Substitution trials on a minibinder for an archaeal acetate–CoA ligase subunit

The target was the acetate–CoA ligase [ADP-forming] II subunit alpha from Archaea, possibly a single domain of it.

Target sequence: MNVAVIGASADRKKYGNKAVRAWIAAGHSVYPVNPKENEIEGIRCYKSISEIPVNVDVATLYLPPSAAVLALDQIAEKKVGLVYVNPGVESPELSAKGKTLKLRLINACSILAAGQDPEKL
Starting binder sequence: MLSEEEIERLKKEIRKVIRKAALEYYKEKGIDYRDPEEDYDGINPELIKRAKKKLREFLEKKGFKDVSDSELSLLAFKYFNVFGEDQ

A model of the two together, with the target as the first chain:
């Protein structure tokens, strides 16, 4: 699958980096998104999900709650099939907007969903 | 160490403990609170630390006194769902 990691990080101690490594380890094509980075883990980093040149099957959010709410517009425009809302990203506003945009949101740790152990990354 | 059977029996209570800890944290700090050291990682370390503390207290009251920090982290991540529907 094509997996967008939104809020990806160059810092290997952060979960936005662990998620990039986890979804690669699970055998997926990973597209990091962070407007402040050009490259993460040797992979081109995109300024926004809109700049990813392929369809995106899965998006995983590593953003503060209010930034995640703003990100949902571009995620919906990209017609992403599934969105992981990781621990600490949730808000009532995010859930409500996801329903309005008819997005499939799952409140879960996407590293665990990829079959990886966040404590080992 | 908890067995898969023990976790399955306790999972609804584990979810409630984590949810309550998160709601208390948000009431105290606000949902968008960010430590200045937390720039682009949506996961809030203090939030997770607080959830793990409450989870350890709950498990100790149930008689599980030797749960490792790694096991607590795994449970906290696996069952973290504050505003979603229960499973």
């Amino acid at each position: 699958m094509n997996v967008a990691v939104i809020g990806a990080s160059a810092d290997r101690k952060k979960y936005g980096n662990k998620a990039v490594r986890a979804w690669i380890a699970a055998g997926h094509s990973v597209y990091p998104v962070n407007p402040k980075e050009n490259e993460i883990e040797g992979i081109r980093c995109y300024k926004s999900i809109s700049e990813i040149p392929v369809n995106v099957d899965v998006a995983t959010l590593y953003l503060p709650p209010s930034a995640a709410v703003l990100a949902l517009d571009q995620i919906a425009e990209k017609k992403v099939g599934l969105v992981y809302v990781n621990p600490g990203v949730e808000s009532p506003e995010l859930s409500a907007k996801g329903k309005t945009l008819k997005l499939r949101l799952i409140n879960a740790c996407s590293i665990l969903a990829a079959g990886q152990d966040p404590e080992k990354l | 160490m908890l067995s898969e059977e023990e976790i399955e029996r306790l999972k609804k209570e584990i979810r409630k403990v984590i949810r309550k800890a998160a709601l208390e944290y948000y009431k105290e700090k606000g949902i968008d609170y960010r430590d200045p050291e937390e720039d682009y990682d949506g996961i809030n370390p203090e939030l997770i630390k607080r959830a793990k503390k409450k989870l350890r207290e709950f498990l100790e009251k149930k008689g599980f006194k030797d749960v490792s920090d790694s096991e607590l982290s795994l449970l906290a991540f696996k069952y973290f769902n504050v505003f979603g529907e229960d499973q």

Structures and outcomes alike were computed, so any gain, loss or absence of change in binding below is a model's judgement and not a measurement.

Trial 1. The substitutions D41N, I43T and N81L, made together in the starting binder, were predicted to hurt binding. Asp41, in a loop, had lain against the target's Lys14 and Tyr15 and hydrogen-bonded to the backbone of Tyr15; Asn41 kept no steady contact. Thr43 stayed on Tyr15 but exchanged Tyr62 for Pro87, while Leu81 settled on Glu90. The binder also shifted in its modelled pose, and the unchanged Asp32 lost its hydrogen bonds to Ser66. The loss of aspartate's negative charge beside Lys14 may have contributed, though the three changes cannot be separated. The start remained the current lead.

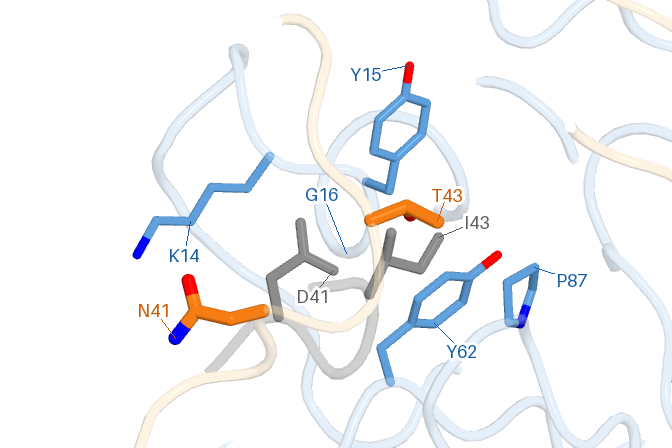
Close-up of I43T and D41N, with the old side chains gray, the new ones orange and the target's residues, including Lys14, Tyr15, Tyr62 and Pro87, blue. In every panel, a dashed line is a polar contact in that particular model; the text goes by what most predictions agree on, which may be fewer bonds.

Trial 2. With the substitutions I31F and F80W introduced, the interaction between binder and target was predicted to strengthen by a large margin. Both positions are in loops. Ile31 had rested on the target's Pro65 and Ser91; Phe31 covered these and Pro92 as well. Phe80 had touched only Pro87, whereas Trp80 also reached Glu90 and hydrogen-bonded to it. The unchanged Tyr26 gained a hydrogen bond to Glu90, and Ser70 gained one to Glu119, while the backbones of Val82 and Phe83 gave up theirs to Glu90. Larger aromatic side chains probably covered more of this surface, but the pair was not tested apart. Both substitutions were carried forward in the new current lead.

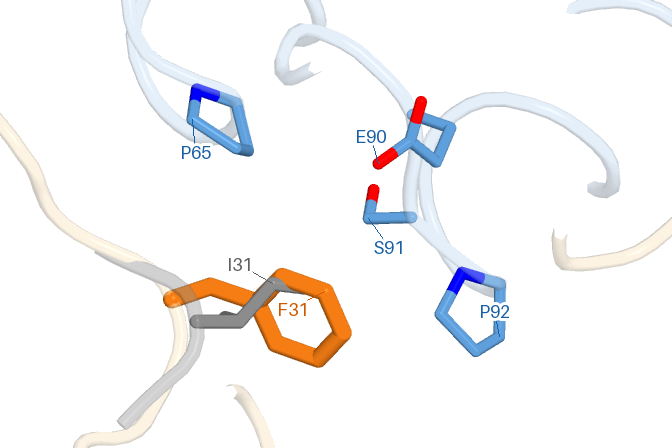
Close-up of I31F beside the target's Pro65, Glu90, Ser91 and Pro92.

Trial 3. When introduced into the current lead, D32E, E37Y and K78H were predicted to impair binding to the target severely. Asp32 had only grazed Pro64, Pro65 and Ser66 of the target, and Glu32 kept just a light touch on Ser66. In the same loop, Glu37 had made no steady contact; Tyr37 now lay over Asn34, Pro35, Lys36 and Leu63. On helix 3, His78 made firmer contact with Leu112 than Lys78 had. The binder's Asp35 even gained a salt bridge with Lys36. These contacts do not explain the drop. The current lead was unchanged.

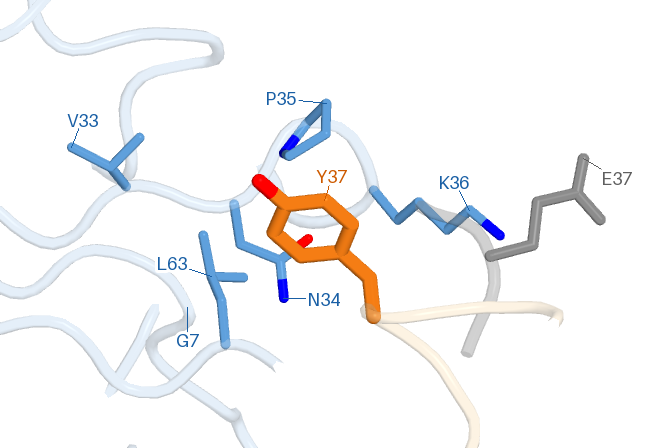
Close-up of E37Y, the old binder laid onto the new pose, near the target's Asn34, Pro35, Lys36 and Leu63.

Trial 4. For the variant carrying E38Y, G42V and L47K, the interface with the target was predicted to be far worse. In the current lead, loop residue Glu38 had no steady contact, Gly42 lightly touched the target's Leu63 and its neighbors, and Leu47, on helix 2, brushed Gly88 and Glu90. The model did not settle on a trustworthy placement for the variant, so its new contacts cannot be read. Valine's added bulk in place of glycine may have disturbed the loop, but nothing here isolates it. The current lead stayed in place.

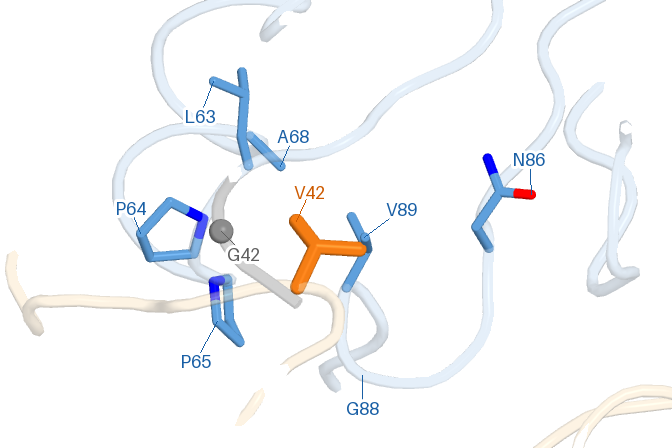
Close-up of G42V, the variant laid onto the earlier design's pose, near the target's Leu63, Pro64, Pro65 and Gly88.

Trial 5. With P36L, E37W and F83L, the interface was predicted to be much less stable than before. Position 36 had no steady contact with either side chain. Trp37 gained contact with the target's Leu63 and Pro64, where Glu37 had none. Leu83, in the loop after helix 3, still covered Glu90, Ser91 and Pro92 as Phe83 had. Contacts were therefore kept or added, and they leave the poor result unexplained. The current lead did not change.

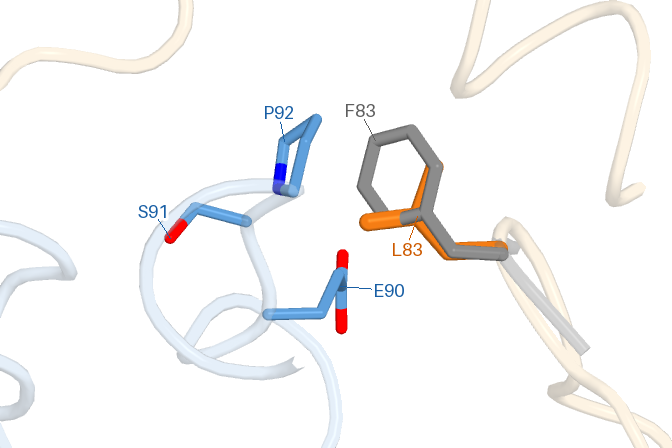
Close-up of F83L beside the target's Glu90, Ser91 and Pro92.

Trial 6. Introducing E37N and L74K gave a predicted decline in binding. Neither Glu37 nor Asn37 held a steady contact. On helix 3, Leu74 had rested against the target's Asp117, Pro118 and Glu119; Lys74 formed a salt bridge with Asp117 but gave up that broader coverage. The neighboring Ser70 also lost its hydrogen bond to Glu119. One salt bridge probably did not repay the lost nonpolar contact, although E37N was changed at the same time. The current lead was kept.

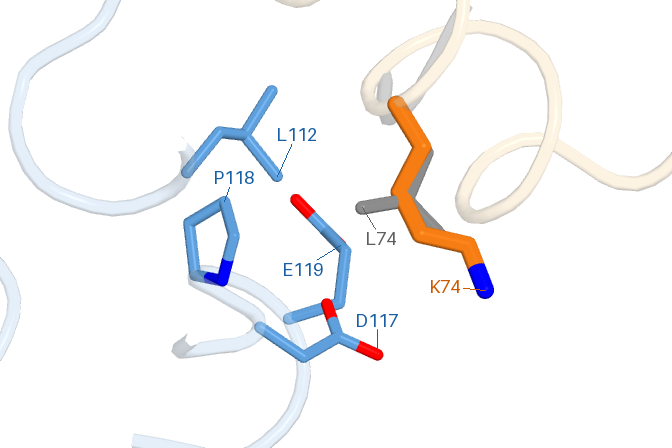
Close-up of L74K near the target's Leu112, Asp117, Pro118 and Glu119.

Trial 7. The substitutions L74M and F83I were predicted to hurt binding. Met74 kept its hold on the target's Asp117 and Pro118 and added Leu112, but it left Glu119. Ile83 still met Glu90 and Pro92 but no longer Ser91. Elsewhere, Asp41 gained a salt bridge with Lys14, while Ser70 lost its hydrogen bond to Glu119. The weaker hold on Glu119 may have contributed, though the two substitutions were not separated. The current lead stood.

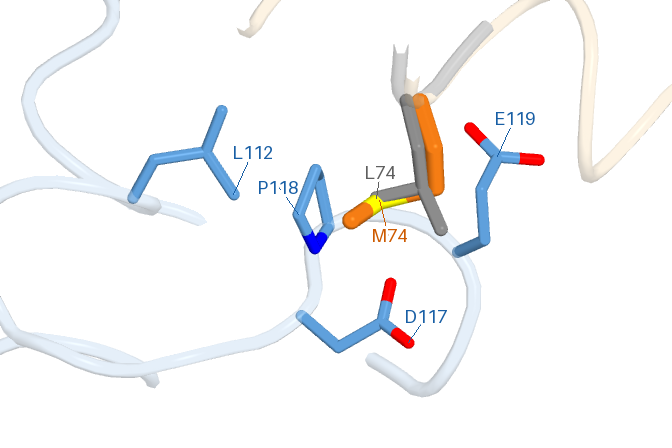
Close-up of L74M near the target's Leu112, Asp117, Pro118 and Glu119.

Trial 8. Once F31L, S70E and L74K were introduced, the interaction between binder and target was predicted to weaken greatly. Phe31 had covered the target's Pro65, Ser91 and Pro92; Leu31 kept only Pro65. On helix 3, Ser70 had hydrogen-bonded to Glu119, but Glu70 sat close to the like-charged Asp117. Lys74 did form a salt bridge with Asp117 and touched Leu112. The unchanged Tyr26 lost its contact with Glu90. Repulsion between acids at position 70 is one plausible cost among several. The current lead was retained.

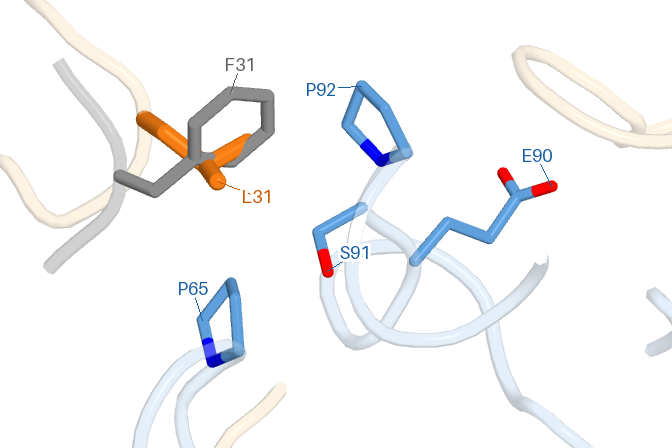
Close-up of F31L beside the target's Pro65, Glu90, Ser91 and Pro92.

Trial 9. When introduced into the current lead, Y33R, R34L and S73N were predicted to impair binding to the target. In the loop, Tyr33 had only skimmed Pro64 of the target, and Arg33 did the same. Arg34 had rested on Pro64, but Leu34 merely brushed Ser66. On helix 3, Ser73 had touched Glu119; Asn73 kept that contact and hydrogen-bonded to both Tyr15 and Glu119. The lost contact at position 34 may have counted, yet the new hydrogen bonds make the overall result hard to explain. The current lead was not replaced.

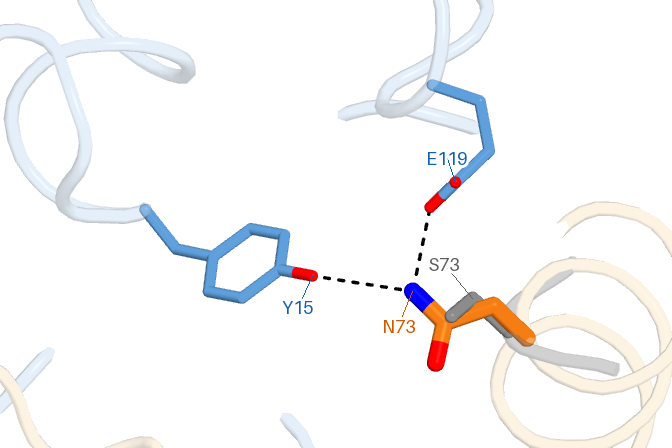
Close-up of S73N beside the target's Tyr15 and Glu119.

Trial 10. For the variant with E38Q, I43Y and F77Y, the interface with the target was predicted to be far worse. Gln38 gained only a faint touch on Pro64. Tyr43 kept the target's Tyr15 and Pro87 but lost Tyr62. On helix 3, Phe77 had lain against Tyr15, Pro87 and Cys109; Tyr77 hydrogen-bonded to Tyr15 and moved to Leu112 and Pro118. The whole pose shifted, and Tyr26 lost Glu90 while Phe31 lost Pro65. Those losses plausibly underlie the drop, but no single substitution can be held responsible. The current lead was unaltered.

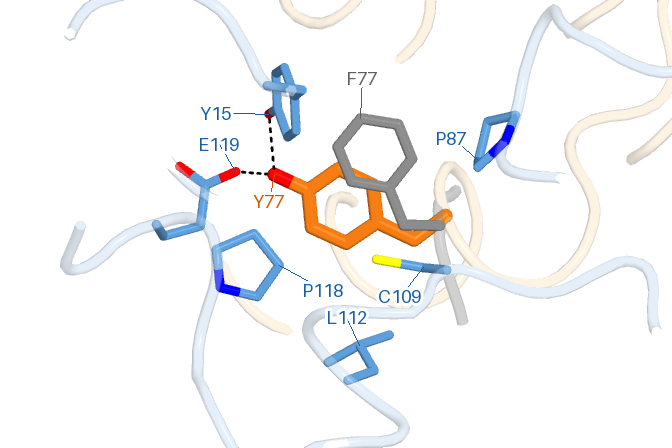
Close-up of F77Y near the target's Tyr15, Pro87, Cys109, Leu112 and Pro118.

Trial 11. The interface after L74V, F77L and K78L was predicted to be much less stable. All three positions lie on helix 3. Leu74 had rested firmly on the target's Asp117, Pro118 and Glu119, whereas Val74 only grazed this region. Leu77 kept Tyr15, Pro87 and Cys109 and added Pro118, and Leu78 pressed on Leu112, which Lys78 had scarcely met. Valine's shorter side chain probably explains the thinner contact at position 74, though not necessarily the whole decline. The current lead remained.

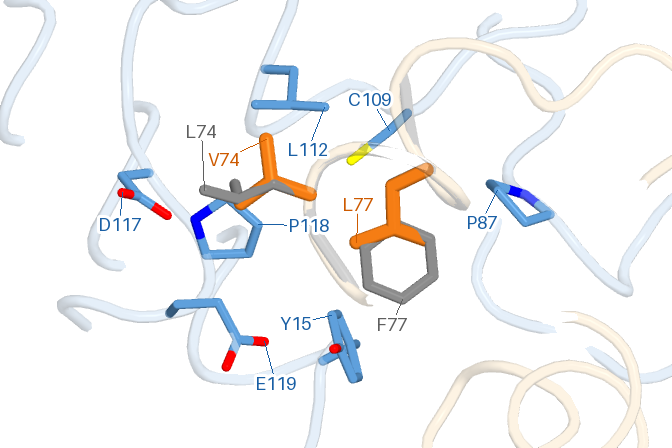
Close-up of F77L and L74V near the target's Tyr15, Pro87, Cys109, Asp117 and Pro118.

Trial 12. Introducing R34L, E37Y and K78V gave a large predicted decline in binding. Leu34 lost the contact that Arg34 had made with the target's Pro64. Tyr37 gained Gly7, Asn34, Pro35 and Leu63, while Val78 touched Leu112 as lightly as Lys78 had. Away from the changes, Ser70 lost Glu119 altogether and Leu74 lost Asp117. The weakened grip of helix 3 may have outweighed the new loop contacts, but the trial does not show which substitution caused it. The current lead was held.

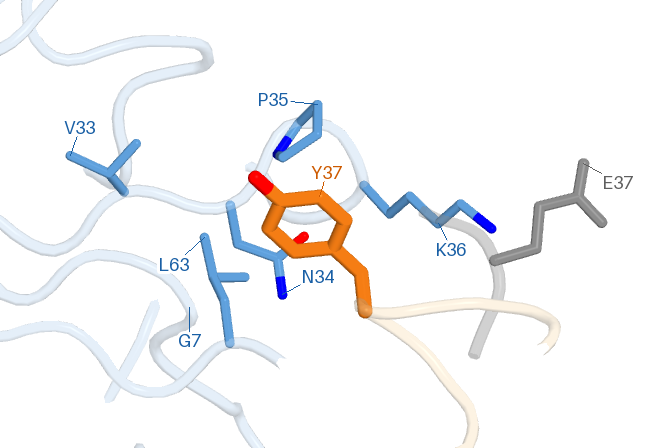
Close-up of E37Y, the old binder laid onto the new pose, near the target's Gly7, Asn34, Pro35 and Leu63.

Trial 13. The substitutions E37Y and F77Y were predicted to hurt binding badly. Tyr37 spread over the target's Gly7, Asn34, Pro35, Lys36 and Leu63, where Glu37 had made no steady contact. Tyr77 hydrogen-bonded to Tyr15 and kept Cys109, but it exchanged Pro87 for Pro118. Tyrosine's added polarity may suit this partly nonpolar site less well than phenylalanine, although the contacts alone do not account for so large a fall. The current lead was left as it was.

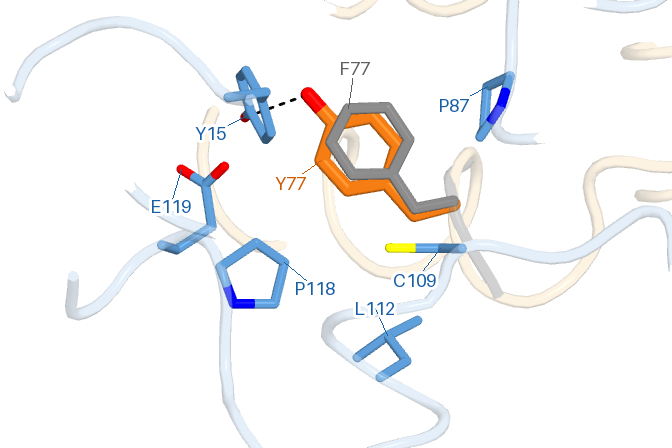
Close-up of F77Y near the target's Tyr15, Pro87, Cys109 and Pro118.

Trial 14. With L74M and F83W introduced, the interaction between binder and target was predicted to weaken greatly. Met74 kept all of Leu74's partners on the target, Asp117, Pro118 and Glu119, and added Leu112. Trp83 covered Glu90, Ser91 and Pro92, just as Phe83 had. The binder's Asp69 was also no longer close to the like-charged Glu119. Nothing in these contacts explains the result. The current lead persisted.

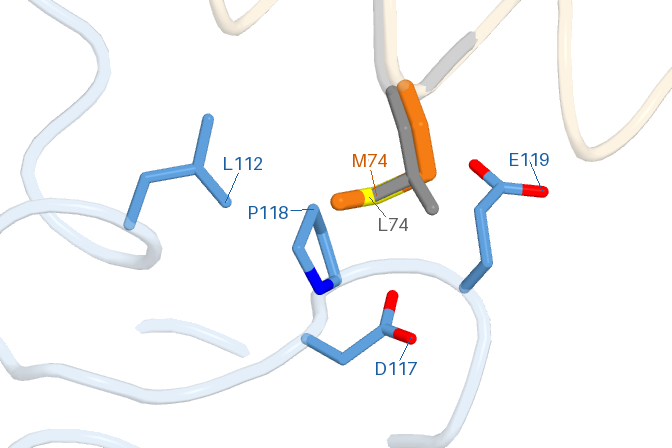
Close-up of L74M near the target's Leu112, Asp117, Pro118 and Glu119.

Trial 15. When introduced into the current lead, E38R and D41M were predicted to impair binding to the target severely. Both positions are in the loop before helix 2. Arg38 merely skimmed the target's Pro64, and Met41 lost even the light touches that Asp41 had made on Gly7, Tyr62 and Leu63. The pose shifted: Tyr26 lost Glu90 and Phe31 lost Pro65, while Tyr33 and Pro36 found new contacts. The loss of those two aromatic anchors is a plausible cause. The current lead did not move.

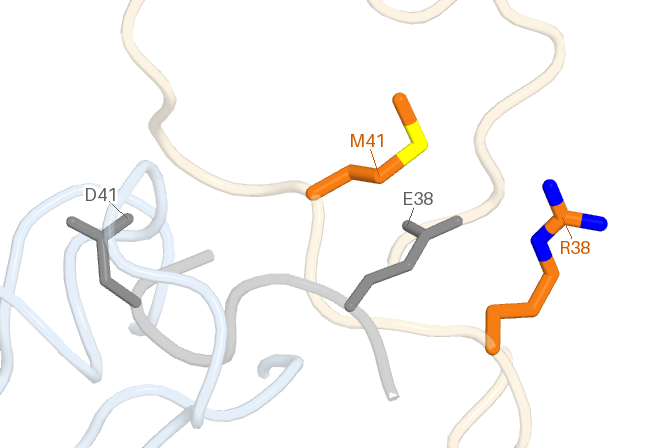
Close-up of D41M and E38R, the old binder laid onto the new pose, with no target residue near enough to be drawn.

Trial 16. For the variant with Y26W and D32Y, the interface with the target was predicted to be far worse. Tyr26, on helix 1, had rested on the target's Glu90 and hydrogen-bonded to it; Trp26 turned to Pro65 instead. Tyr32 made firmer contact with Ser66 than Asp32 had. Asp41 gained a salt bridge with Lys14, but Ser70 lost its hydrogen bond to Glu119 and Leu74 lost Asp117. Losing the polar link to Glu90 may have been costly, though D32Y was present too. The current lead was preserved.

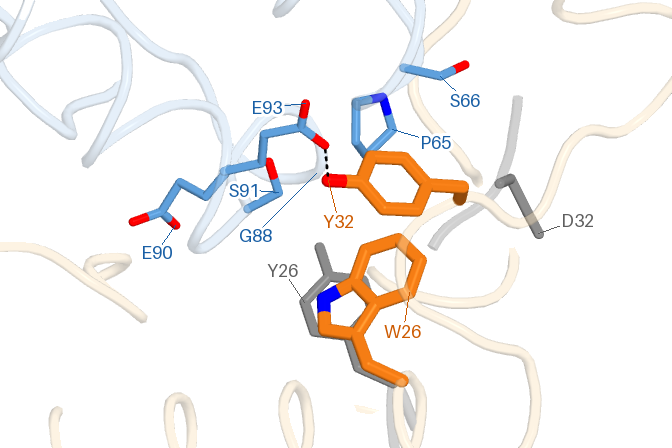
Close-up of Y26W and D32Y near the target's Pro65, Ser66, Glu90 and Ser91.

Trial 17. The interface after D32E, D41W and F83Y was predicted to be more stable, by a plain margin. Glu32, like Asp32, only grazed the target, at Pro64 and Ser66. Asp41 had made slight contact, whereas Trp41 lay over Leu63, Pro64 and Ala67. Tyr83 kept Phe83's partners Glu90, Ser91 and Pro92. Tyr26 added Pro65 and Tyr33 added Pro64, while Ile43 left Tyr15. Tryptophan's broad aromatic surface probably suited the nonpolar patch at position 41, but the three substitutions were not isolated. All three were carried forward, joining Phe31 and Trp80 in the new current lead.

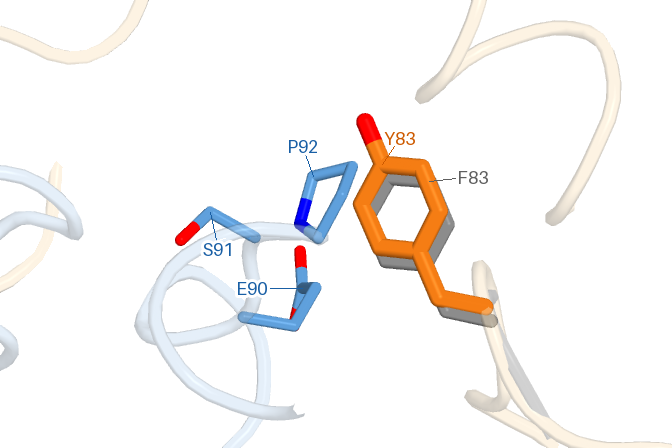
Close-up of F83Y beside the target's Glu90, Ser91 and Pro92.

The overall best was the design from trial 17, predicted to bind far better than the start.

Best binder sequence: MLSEEEIERLKKEIRKVIRKAALEYYKEKGFEYRDPEEDYWGINPELIKRAKKKLREFLEKKGFKDVSDSELSLLAFKYWNVYGEDQ

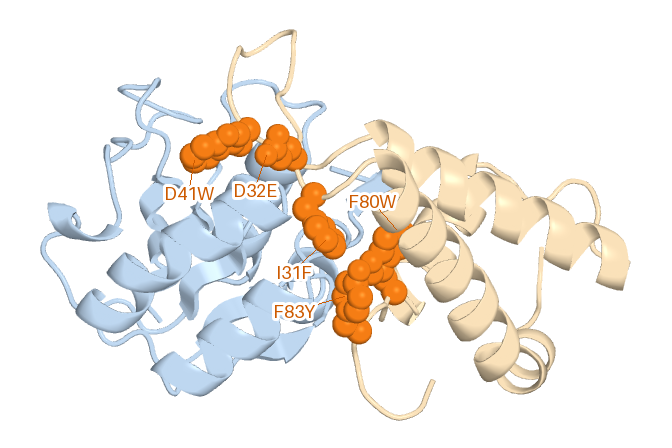
The whole final complex, with the target pale blue, the binder pale orange and the side chains that differ from the start shown as orange spheres.

The predictions favor a binder that meets this target with aromatic side chains around Pro65 and the stretch from Pro87 to Pro92. Phe31 and Trp80 arrived together in a large gain, and Tyr26 adds a hydrogen bond to Glu90; the variants that replaced Phe31 or Tyr26 fared far worse, always with other changes present. Position 83 favors Tyr or Phe, since Leu, Ile and Trp appeared only in losing combinations. At position 41, a broad nonpolar ring over Leu63, Pro64 and Ala67 looks promising, whereas Asn and Met found no steady contact.

On helix 3, Leu74 appears best kept against Asp117, Pro118 and Glu119: Lys, Met and Val all lost there, even when Lys formed a salt bridge. Phe77 suits the site formed by Tyr15, Pro87 and Cys109, and neither Tyr nor Leu was favored in its place. A small polar Ser70 can hydrogen-bond to Glu119, while an acid there risks repulsion from Asp117.

Contact alone is a poor guide. Tyr or Trp at position 37 gained neighbors in every trial, yet each of those variants was predicted to be far worse; in the best design Glu37 instead forms a salt bridge with Lys14. Because nearly every verdict covers several substitutions at once, these preferences are best treated as leads for single-substitution tests.